Binding a greasy patch ringed by charge on replication termination protein

The target is the replication termination protein from Fictibacillus, and the binder is a 65-residue minibinder that lays two helices against it. The site poses a mixed chemical problem. Its centre is greasy and partly aromatic, which rewards close-fitting hydrophobic side chains, while its rim is crowded with charged residues, mostly positive but with some acids among them. A binder must fill the middle without burying unpaired polar groups, and must match the charges around the edge. All structures and all changes in binding described here are computed, not measured, and whether any of these designs really binds is unknown.

Target sequence: MDGYQNRGFLLKQKAFLKLHILHKVEKKNGYGLQILDELRKEFKQFGYSPNHSDIYRILQELTKEGILRREKRLMDGNAEFQEIVVYHLTEKAPEAIVLYKKQMKVELDRCISLLNKTVHDIYG
Starting binder sequence: GIEQKERELAEAEARQLRLSARYDALEEAGRPEDEPERRELWRRMQTTFARIPDLLEEIDELAAQ

Co-folded model of the target and the binder:
């Protein structure tokens, strides 16, 4: 479980990760292990290390809700096949993603406003 | 049973964290993405990435009984 000092009264880490995961899968057909790699790289400069367990559980939750579908695919290696997992959007996904992004925009705007107030109050 | 699957899940998650940490370290050291060690780590991470959702699903199924 991530430390509460990194999240305080702002956005919950899991909600933030879910937003990014949905956006990535929406922009790319078939998304797999790259989700972990890209999230780590994107947030490293901010000192944020995404919790892998949360990512797996978000993917499982979205699959159980019917928003994502998990596919096991065989990839041809030089000497052997390797089983990989890829996530795809279902036909339920577009509407669900639009609603989730809309709700999260409200929360993100609130967080930004709180941080801006703090900067203004203290640093002018 | 469910306890065995939960132990397997914890082991797989720990393994993925170790693999990812090594992969990131090689990238930070400037090692090429296509070099043999980085490719092998990616392959092993793919195996674990495929296994963890199966374990989560199995645990959910056992818990629903």
């Amino acid at each position: 479980m991530d430390g509460y000092q990194n999240r305080g009264f702002l956005l919950k880490q899991k909600a933030f990760l879910k937003l990014h995961i949905l956006h990535k899968v929406e922009k790319k057909n078939g998304y797999g292990l790259q989700i972990l790699d890209e999230l780590r790289k994107e947030f490293k400069q901010f000192g944020y290390s995404p919790n892998h367990s949360d990512i797996y559980r978000i993917l499982q939750e979205l699959t159980k809700e019917g928003i994502l579908r998990r596919e096991k695919r065989l990839m041809d290696g030089n000497a052997e096949f390797q089983e990989i997992v890829v996530y795809h959007l279902t036909e339920k996904a577009p509407e669900a993603i639009v609603l989730y992004k809309k709700q999260m925009k409200v929360e993100l705007d609130r967080c930004i406003s709180l941080l801006n107030k703090t900067v203004h109050d203290i640093y002018g | 049973g469910i306890e065995q699957k939960e132990r397997e899940l914890a082991e797989a998650e720990a393994r993925q964290l170790r693999l990812s940490a090594r992969y990131d370290a090689l990238e930070e050291a400037g090692r090429p993405e296509d070099e043999p060690e980085r490719r092998e780590l990616w392959r092993r991470m793919q195996t674990t990435f495929a296994r963890i959702p199966d374990l989560l699903e199995e645990i959910d199924e056992l818990a629903a009984q």

In the starting model, Phe49 of the binder's second helix sits in the greasy centre, against target residues Leu33, Leu36, Tyr56, Val85 and Tyr87. Trp42, Met45 and Gln46 cover Leu33 nearby. At the rim, binder acids face target bases: Asp24 pairs with Arg40, Glu27 with Lys41, Glu28 with Lys44, and Asp54 with Arg70 and Lys72. Each design below changes the working design, which is the best found up to that point.

1. The first design carries Phe49→Ile/Ala50→Met, two neighbours on helix 2. Phe49 fills the greasy centre, and Ala50 touches the target's Val85. If Phe49→Ile/Ala50→Met is made, binding to the target is predicted to be far poorer, and the working design stands. The model settles on no trustworthy placement, so new contacts cannot be read. Isoleucine probably fills the space of an aromatic ring badly, though the pair does not show which mutation does the harm.

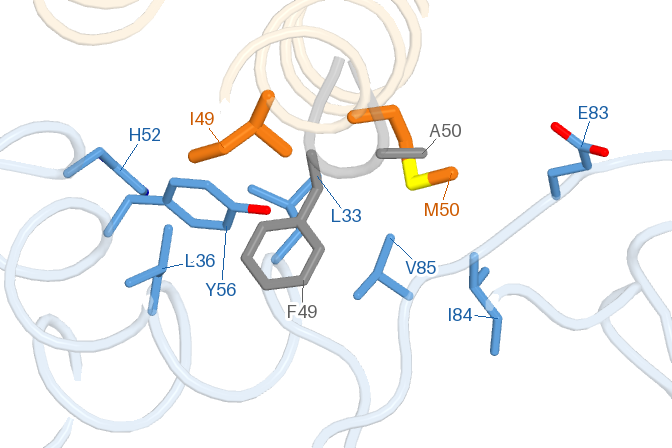
Close-up of Phe49→Ile/Ala50→Met, with the old side chains in gray, the new ones in orange and target residues including Leu33, Tyr56 and Val85 in blue. Here and below, any dashes link polar atoms that lie close in one sampled model; some don't hold up in repeat predictions, and the text doesn't count them.

2. The next mutation is Trp42→Tyr, on helix 2. Trp42 lies across the target's Leu33, Gln34 and Asp37. With the working design as the baseline, Trp42→Tyr is predicted to lower affinity for the target, and it is not kept. Tyr42 reaches only Leu33. Elsewhere, Glu13 gains a hydrogen bond to the target's Tyr56 as Gln16 loses its own. The smaller ring likely covers too little of this surface.

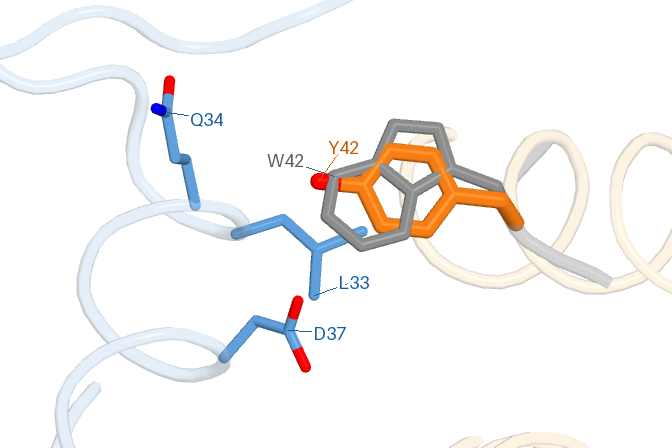
Close-up of Trp42→Tyr beside target residues Leu33, Gln34 and Asp37.

3. Here Phe49→Met is made alone. The phenylalanine touches Gly32, Leu33, Leu36, Tyr56, Val85 and Tyr87 of the target. With Phe49→Met, the predicted hold of the binder on the target loosens greatly, and Phe49 stays. Again no reliable placement emerges. Methionine is greasy but has no ring, which suggests that hydrophobic character alone is not enough here.

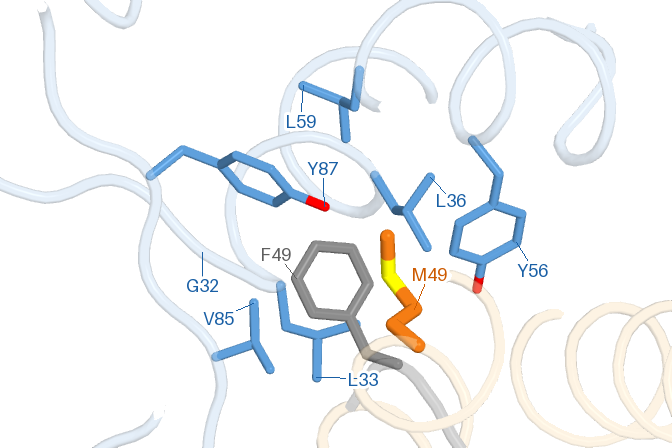
Close-up of Phe49→Met, the variant laid onto the earlier design's pose, with target residues including Leu33, Tyr56 and Tyr87.

4. This design carries Tyr23→Phe, on helix 1 at the charged rim, where Tyr23 only grazes the target's Asp37. Variant Tyr23→Phe, modelled against the target: a predicted gain in affinity. It becomes the new working design. Phe23 itself makes only slight contact, now with Lys41, while the binder's Ser20 gains a hydrogen bond to Arg40. That bond may help, but the contacts explain the gain only in part.

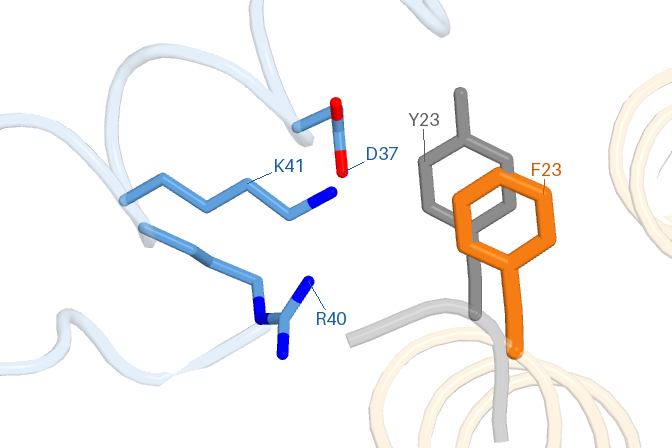
Close-up of Tyr23→Phe near target residues Asp37, Arg40 and Lys41.

5. Asp54→Asn/Glu57→Met removes two acids from helix 2. Asp54 forms salt bridges with the target's Arg70 and Lys72, and Glu57 forms one with Arg70. With both mutations in place, the binder is predicted to underperform the working design by a wide margin, and neither is carried forward. No dependable placement results. The likely reason is the loss of negative charge opposite two bases, but the pair leaves the shares unknown.

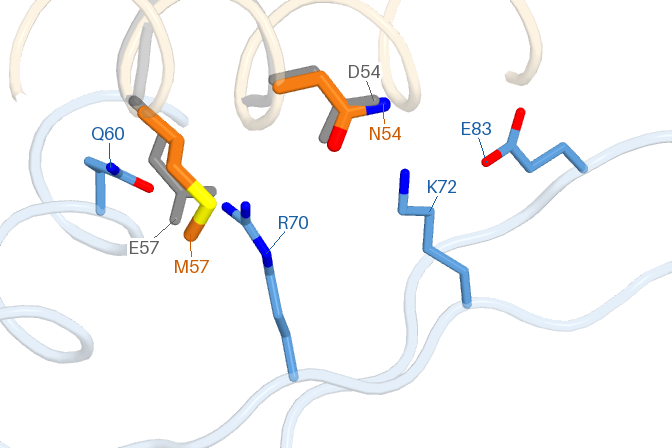
Close-up of Asp54→Asn/Glu57→Met with target residues Gln60, Arg70, Lys72 and Glu83.

6. Arg43→Trp/Ile52→Phe puts two large rings on helix 2. Arg43 makes light contact with Glu80 and Gln82 of the target, and Ile52 rests on Tyr56. If Arg43→Trp/Ile52→Phe is made, binding to the target is predicted to be far poorer, so the working design is unchanged. Trp43 covers Met75, Gly77 and Gln82, and Phe52 still meets Tyr56. However, Leu17 leaves His52 and Ser20 loses its bond to Arg40. The new bulk may disturb contacts on helix 1, though the two mutations cannot be separated.

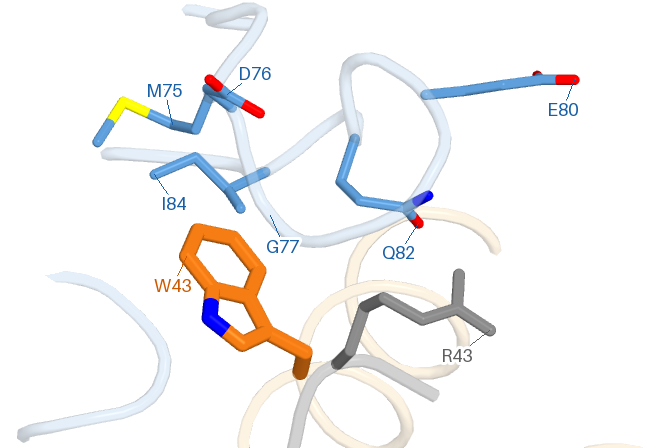
Close-up of Arg43→Trp near target residues including Met75, Gly77, Glu80 and Gln82.

7. Ala50→Val/Glu57→Gln changes two more helix 2 positions. Ala50 touches the target's Glu83, and Glu57 holds a salt bridge with Arg70. With the working design as the baseline, Ala50→Val/Glu57→Gln is predicted to raise affinity for the target, and both mutations are carried forward. Val50 reaches Lys72, Glu83, Ile84 and Val85. Gln57 gives up the salt bridge for a hydrogen bond to Gln60. Valine's larger greasy surface plausibly helps, but the credit cannot be divided.

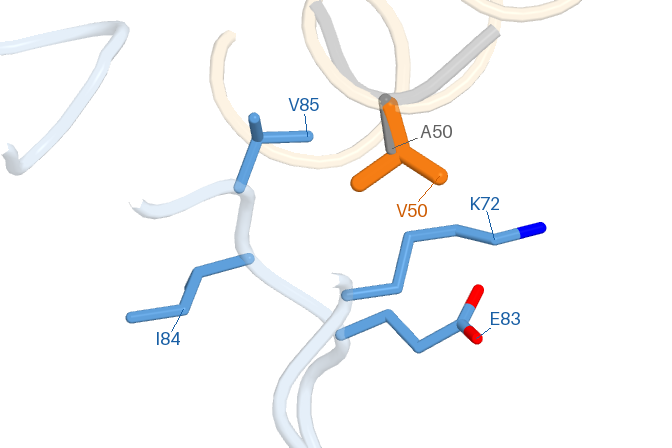
Close-up of Ala50→Val with target residues Lys72, Glu83, Ile84 and Val85.

8. Phe23→Val/Phe49→Gln alters both helices. Phe23 only grazes Lys41, while Phe49 fills the greasy centre. With Phe23→Val/Phe49→Gln, the predicted hold of the binder on the target loosens greatly, and the design is set aside. The binder shifts on the surface. Val23 now meets His52, Gln49 keeps only Leu33 and Val85, and Glu13 trades its salt bridge with Arg57 for one with Arg70. A polar amide is probably a poor match for the greasy centre, though Val23 may contribute.

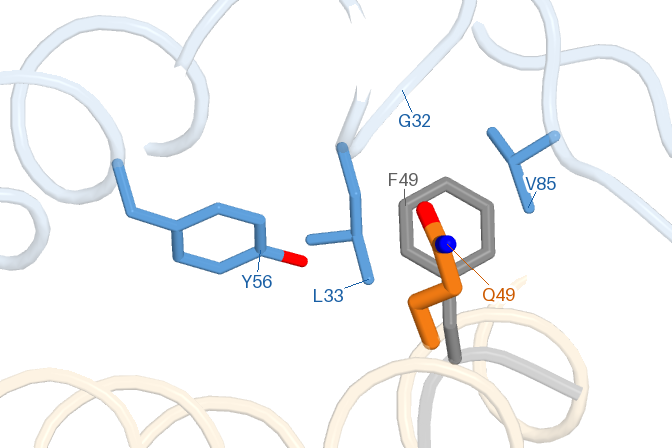
Close-up of Phe49→Gln, the old binder laid onto the new pose, with target residues Gly32, Leu33, Tyr56 and Val85.

9. Leu9→Glu is a single mutation near the start of helix 1, where Leu9 lightly brushes the target's Arg57. Variant Leu9→Glu, modelled against the target: a large predicted loss in affinity. Leu9 is retained. An acid beside an arginine might look favourable, yet the model gives no trustworthy placement, and the contacts do not explain why.

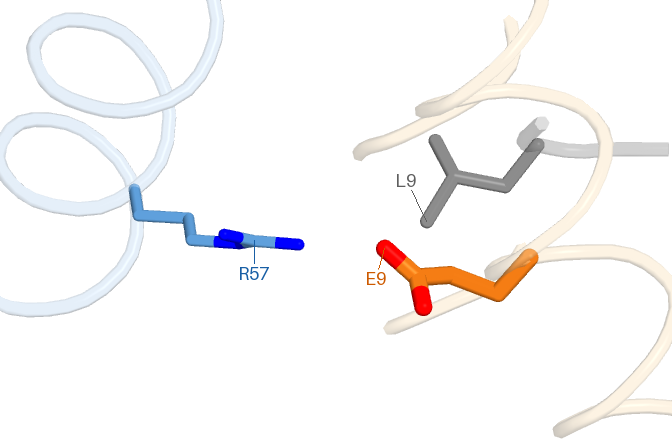
Close-up of Leu9→Glu beside target residue Arg57.

10. Gln16→Val/Glu27→Asp changes two helix 1 positions. Gln16 hydrogen-bonds to the target's Tyr56, and Glu27 forms a salt bridge with Lys41. With both in place, the binder is predicted to fall far short of the working design, which remains as it was. Val16 meets His52 but cannot replace the hydrogen bond. Asp27 pairs with Lys44 instead, Asp24 loses its salt bridge with Lys41, and Phe49 moves off Leu36. Poorer polar matching is a likely cause, with the two mutations' shares unresolved.

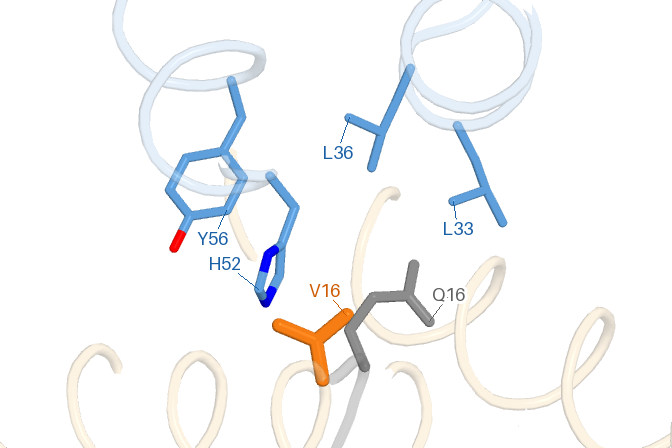
Close-up of Gln16→Val with target residues Leu33, Leu36, His52 and Tyr56.

11. Phe23→Arg/Pro53→Met pairs a rim position on helix 1 with one on helix 2. Phe23 only skims Lys41, and Pro53 lies against Arg70 of the target. If Phe23→Arg/Pro53→Met is made, binding to the target is predicted to be better, and both mutations join the working design. Arg23 forms a salt bridge with Asp37, despite the like charge of Lys41 nearby. Met53 covers Tyr56, Leu59 and Gln60, and its backbone hydrogen-bonds to Arg70. The new charge pair and the broader greasy contact both plausibly help, but they were not tested apart.

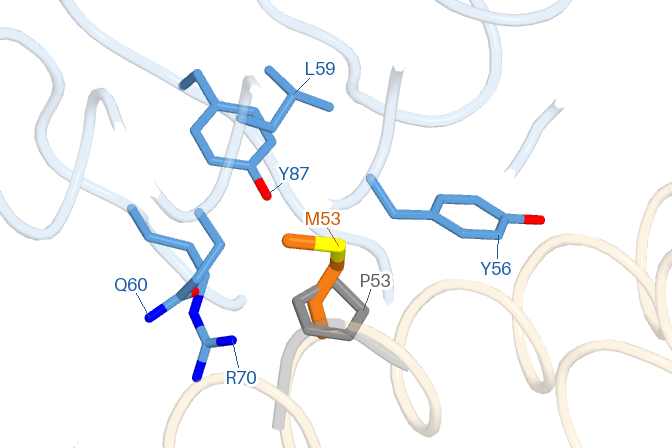
Close-up of Pro53→Met among target residues Tyr56, Leu59, Gln60, Arg70 and Tyr87.

12. Arg23→Phe/Asp54→Glu restores the earlier ring at position 23 and lengthens an acid on helix 2. Arg23 is paired with the target's Asp37, and Asp54 with Arg70 and Lys72. With the working design as the baseline, Arg23→Phe/Asp54→Glu is predicted to lower affinity for the target, and Arg23 and Asp54 are kept. Phe23 merely grazes Asp37. Glu54 holds Lys72 but loses Arg70 and comes near Glu83, an acid like itself. Fewer matched charges probably account for the loss, from one mutation or both.

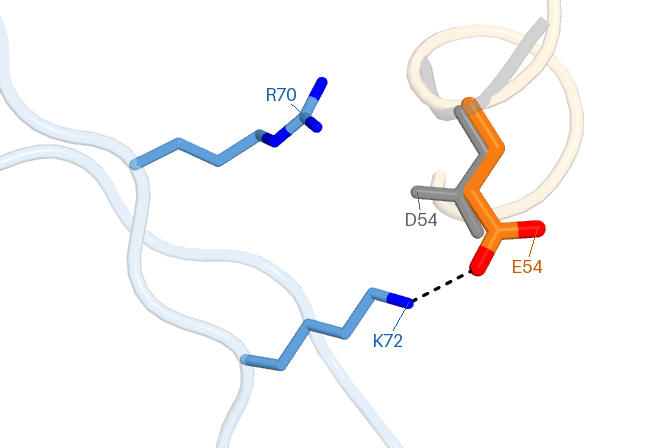
Close-up of Asp54→Glu with target residues Arg70 and Lys72.

13. Glu13→Gln/Asp54→Trp removes one acid from each helix. Glu13 touches Tyr56 and forms a salt bridge with Arg57, while Asp54 pairs with Arg70 and Lys72. With Glu13→Gln/Asp54→Trp, the predicted hold of the binder on the target loosens greatly, and neither mutation is kept. Gln13 meets Ser53 and Tyr56, but Trp54 scarcely reaches Lys72. Glu28 also loses Lys44, and Trp42 moves from Leu33 to Gln82 and Ile84. The likely reason is lost charge pairing, which the two mutations share.

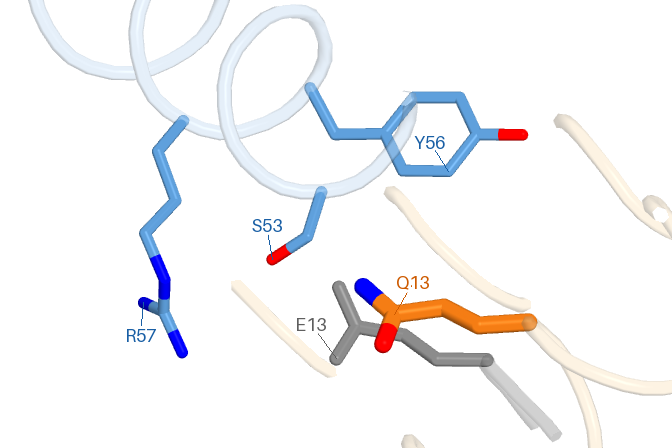
Close-up of Glu13→Gln with target residues Ser53, Tyr56 and Arg57.

14. Arg39→Lys/Asp60→Glu makes two charge-preserving changes on helix 2. Arg39 lightly touches the target's Asn78. Asp60 hydrogen-bonds to Gln60 and lies against Lys64. Variant Arg39→Lys/Asp60→Glu, modelled against the target: about the same predicted affinity. The mutations are not carried forward. Lys39 has no lasting contact, and Glu60 keeps the bond to Gln60 while leaving Lys64. Keeping both charges probably limits the effect.

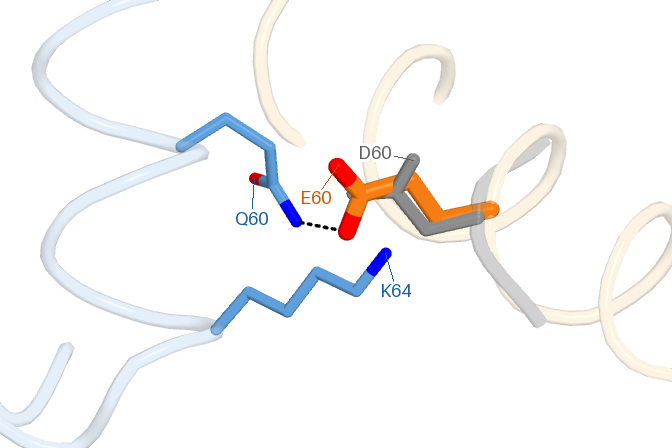
Close-up of Asp60→Glu with target residues Gln60 and Lys64.

15. Met45→Leu/Val50→His changes two greasy helix 2 positions. Met45 covers the target's Leu33, and Val50 touches Glu83, Ile84 and Val85. With both in place, the binder is predicted to underperform the working design by a wide margin, so Met45 and Val50 remain. Leu45 hardly reaches Leu33. His50 gains a hydrogen bond to Glu83 but leaves Ile84, and Trp42 moves off Leu33. Weaker greasy contact is the probable cause, with no way to apportion it.

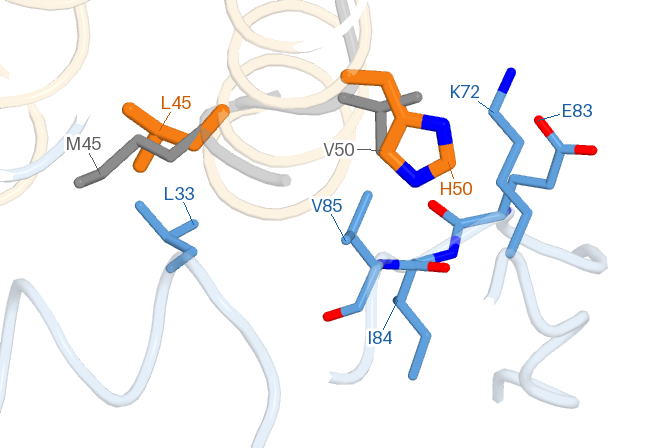
Close-up of Val50→His/Met45→Leu with target residues including Leu33, Glu83, Ile84 and Val85.

16. Ser20→Trp/Val50→Trp adds a large ring to each helix. Ser20 sits lightly by Arg40 and His52 of the target, and Val50 lies on Glu83, Ile84 and Val85. If Ser20→Trp/Val50→Trp is made, binding to the target is predicted to be comparable, and the working design is retained. Trp20 covers Leu33, Leu36, Asp37, Arg40 and His52, and Trp50 adds Lys72. Meanwhile, Glu27 loses Lys41 and Glu28 loses Lys44. The added contact may simply offset the lost salt bridges.

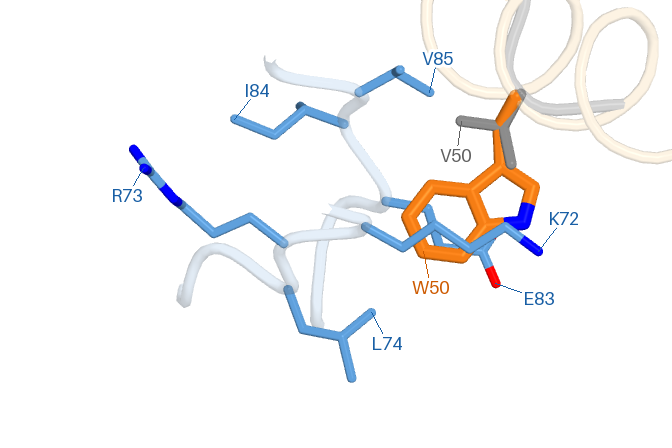
Close-up of Val50→Trp with target residues including Lys72, Glu83, Ile84 and Val85.

17. Met53→Thr/Gln57→Leu swaps greasy and polar character on helix 2. Met53 covers Tyr56, Leu59 and Gln60 and bonds to Arg70 through its backbone, while Gln57 hydrogen-bonds to Gln60. With the working design as the baseline, Met53→Thr/Gln57→Leu is predicted to lower affinity for the target, and neither mutation is kept. Thr53 retains only a hydrogen bond to Arg70, and Leu57 rests on Gln60 and Arg70. The smaller threonine probably gives up useful contact, though Leu57 may also cost something.

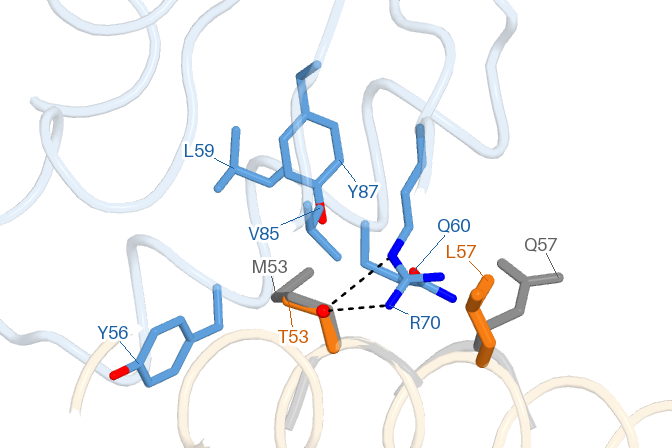
Close-up of Met53→Thr/Gln57→Leu with target residues including Tyr56, Leu59, Gln60 and Arg70.

18. Phe49→Tyr, made alone, adds one hydroxyl group to the central ring. In the working design Phe49 touches the target's Gly32, Leu33, Tyr56 and Val85. With Phe49→Tyr, the predicted hold of the binder on the target loosens greatly, and Phe49 stays. Tyr49 keeps all four contacts and gains a hydrogen bond to Tyr87, yet Val50 leaves Val85 and Asp60 leaves Lys64. A hydroxyl in greasy surroundings may cost more than its new bond returns.

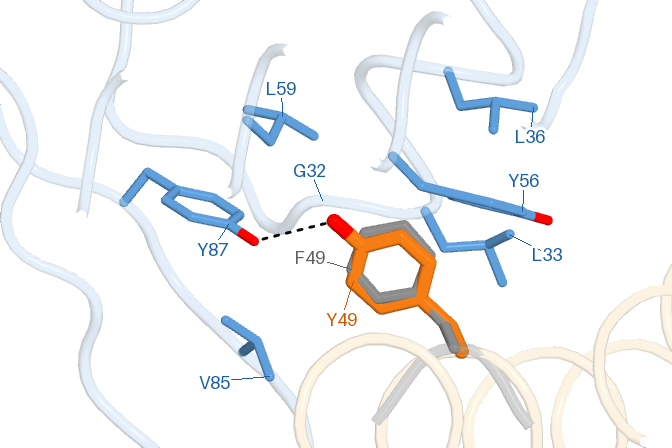
Close-up of Phe49→Tyr with target residues including Leu33, Tyr56, Val85 and Tyr87.

19. Glu28→Phe/Phe49→Asp puts a ring at the rim and an acid in the centre. Glu28 forms a salt bridge with the target's Lys44, and Phe49 holds its greasy contacts. Variant Glu28→Phe/Phe49→Asp, modelled against the target: a large predicted loss in affinity. The working design is unchanged. Phe28 finds no lasting partner, and Asp49 meets only Tyr56, through a hydrogen bond and close contact. Placing a charge in the greasy centre is a likely cause, alongside the lost salt bridge.

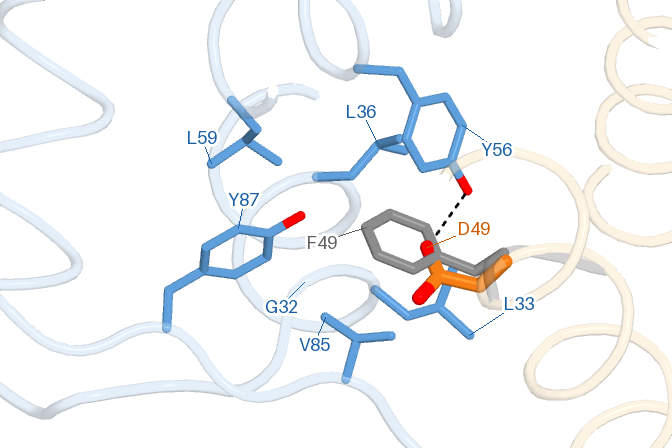
Close-up of Phe49→Asp with target residues including Leu33, Leu36, Tyr56 and Val85.

The overall best is therefore the design from paragraph 11. It differs from the start by Tyr23→Arg, Ala50→Val, Pro53→Met and Glu57→Gln, and is predicted to bind far better than the start.

Final binder sequence: GIEQKERELAEAEARQLRLSARRDALEEAGRPEDEPERRELWRRMQTTFVRIMDLLQEIDELAAQ

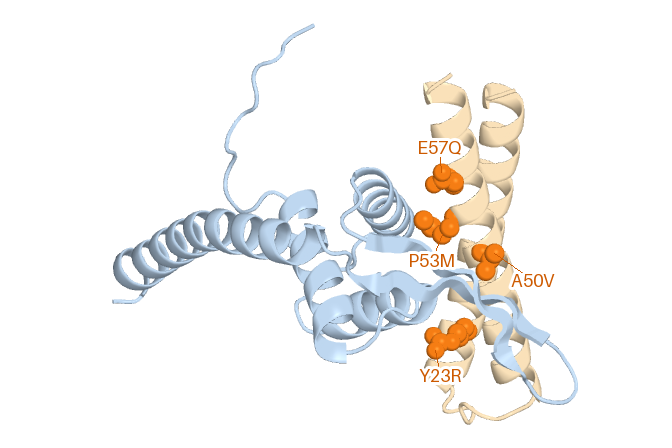
The whole final complex, with the target in pale blue, the binder in pale orange and the side chains that differ from the start as orange spheres.

What this target wants from a binder, as far as the predictions show, is a greasy core with a well-matched charged rim. Position 49 is the clearest case. The models favor phenylalanine there, against Leu33, Tyr56 and Val85, and methionine and tyrosine each fail when tested alone. Isoleucine, glutamine and aspartate also fare badly, though in company with other mutations. Position 42 favors the broad ring of tryptophan over tyrosine.

Around that core, position 50 appears to suit a greasy side chain. Valine arrives with a gain and tryptophan holds level, while histidine and methionine appear only in losing pairs. Position 53 seems to prefer methionine to threonine, again with the doubt that paired mutations bring.

At the rim, the predictions favor keeping Asp54 opposite Arg70 and Lys72, since asparagine, glutamate and tryptophan all come with losses, and keeping Glu13, Glu27 and Glu28 near the target's bases. Arginine at position 23 can pair with Asp37, although phenylalanine there also improves on tyrosine. Position 57 tolerates glutamine in place of an acid, but the greasy replacements tried there accompany losses. Leu9 is best left alone, for reasons the contacts do not reveal.

The things to avoid are polar or charged groups in the greasy centre, smaller rings where a broad one fits, and new bulk that costs existing salt bridges. A new hydrogen bond is not, by itself, a sign of stronger predicted binding.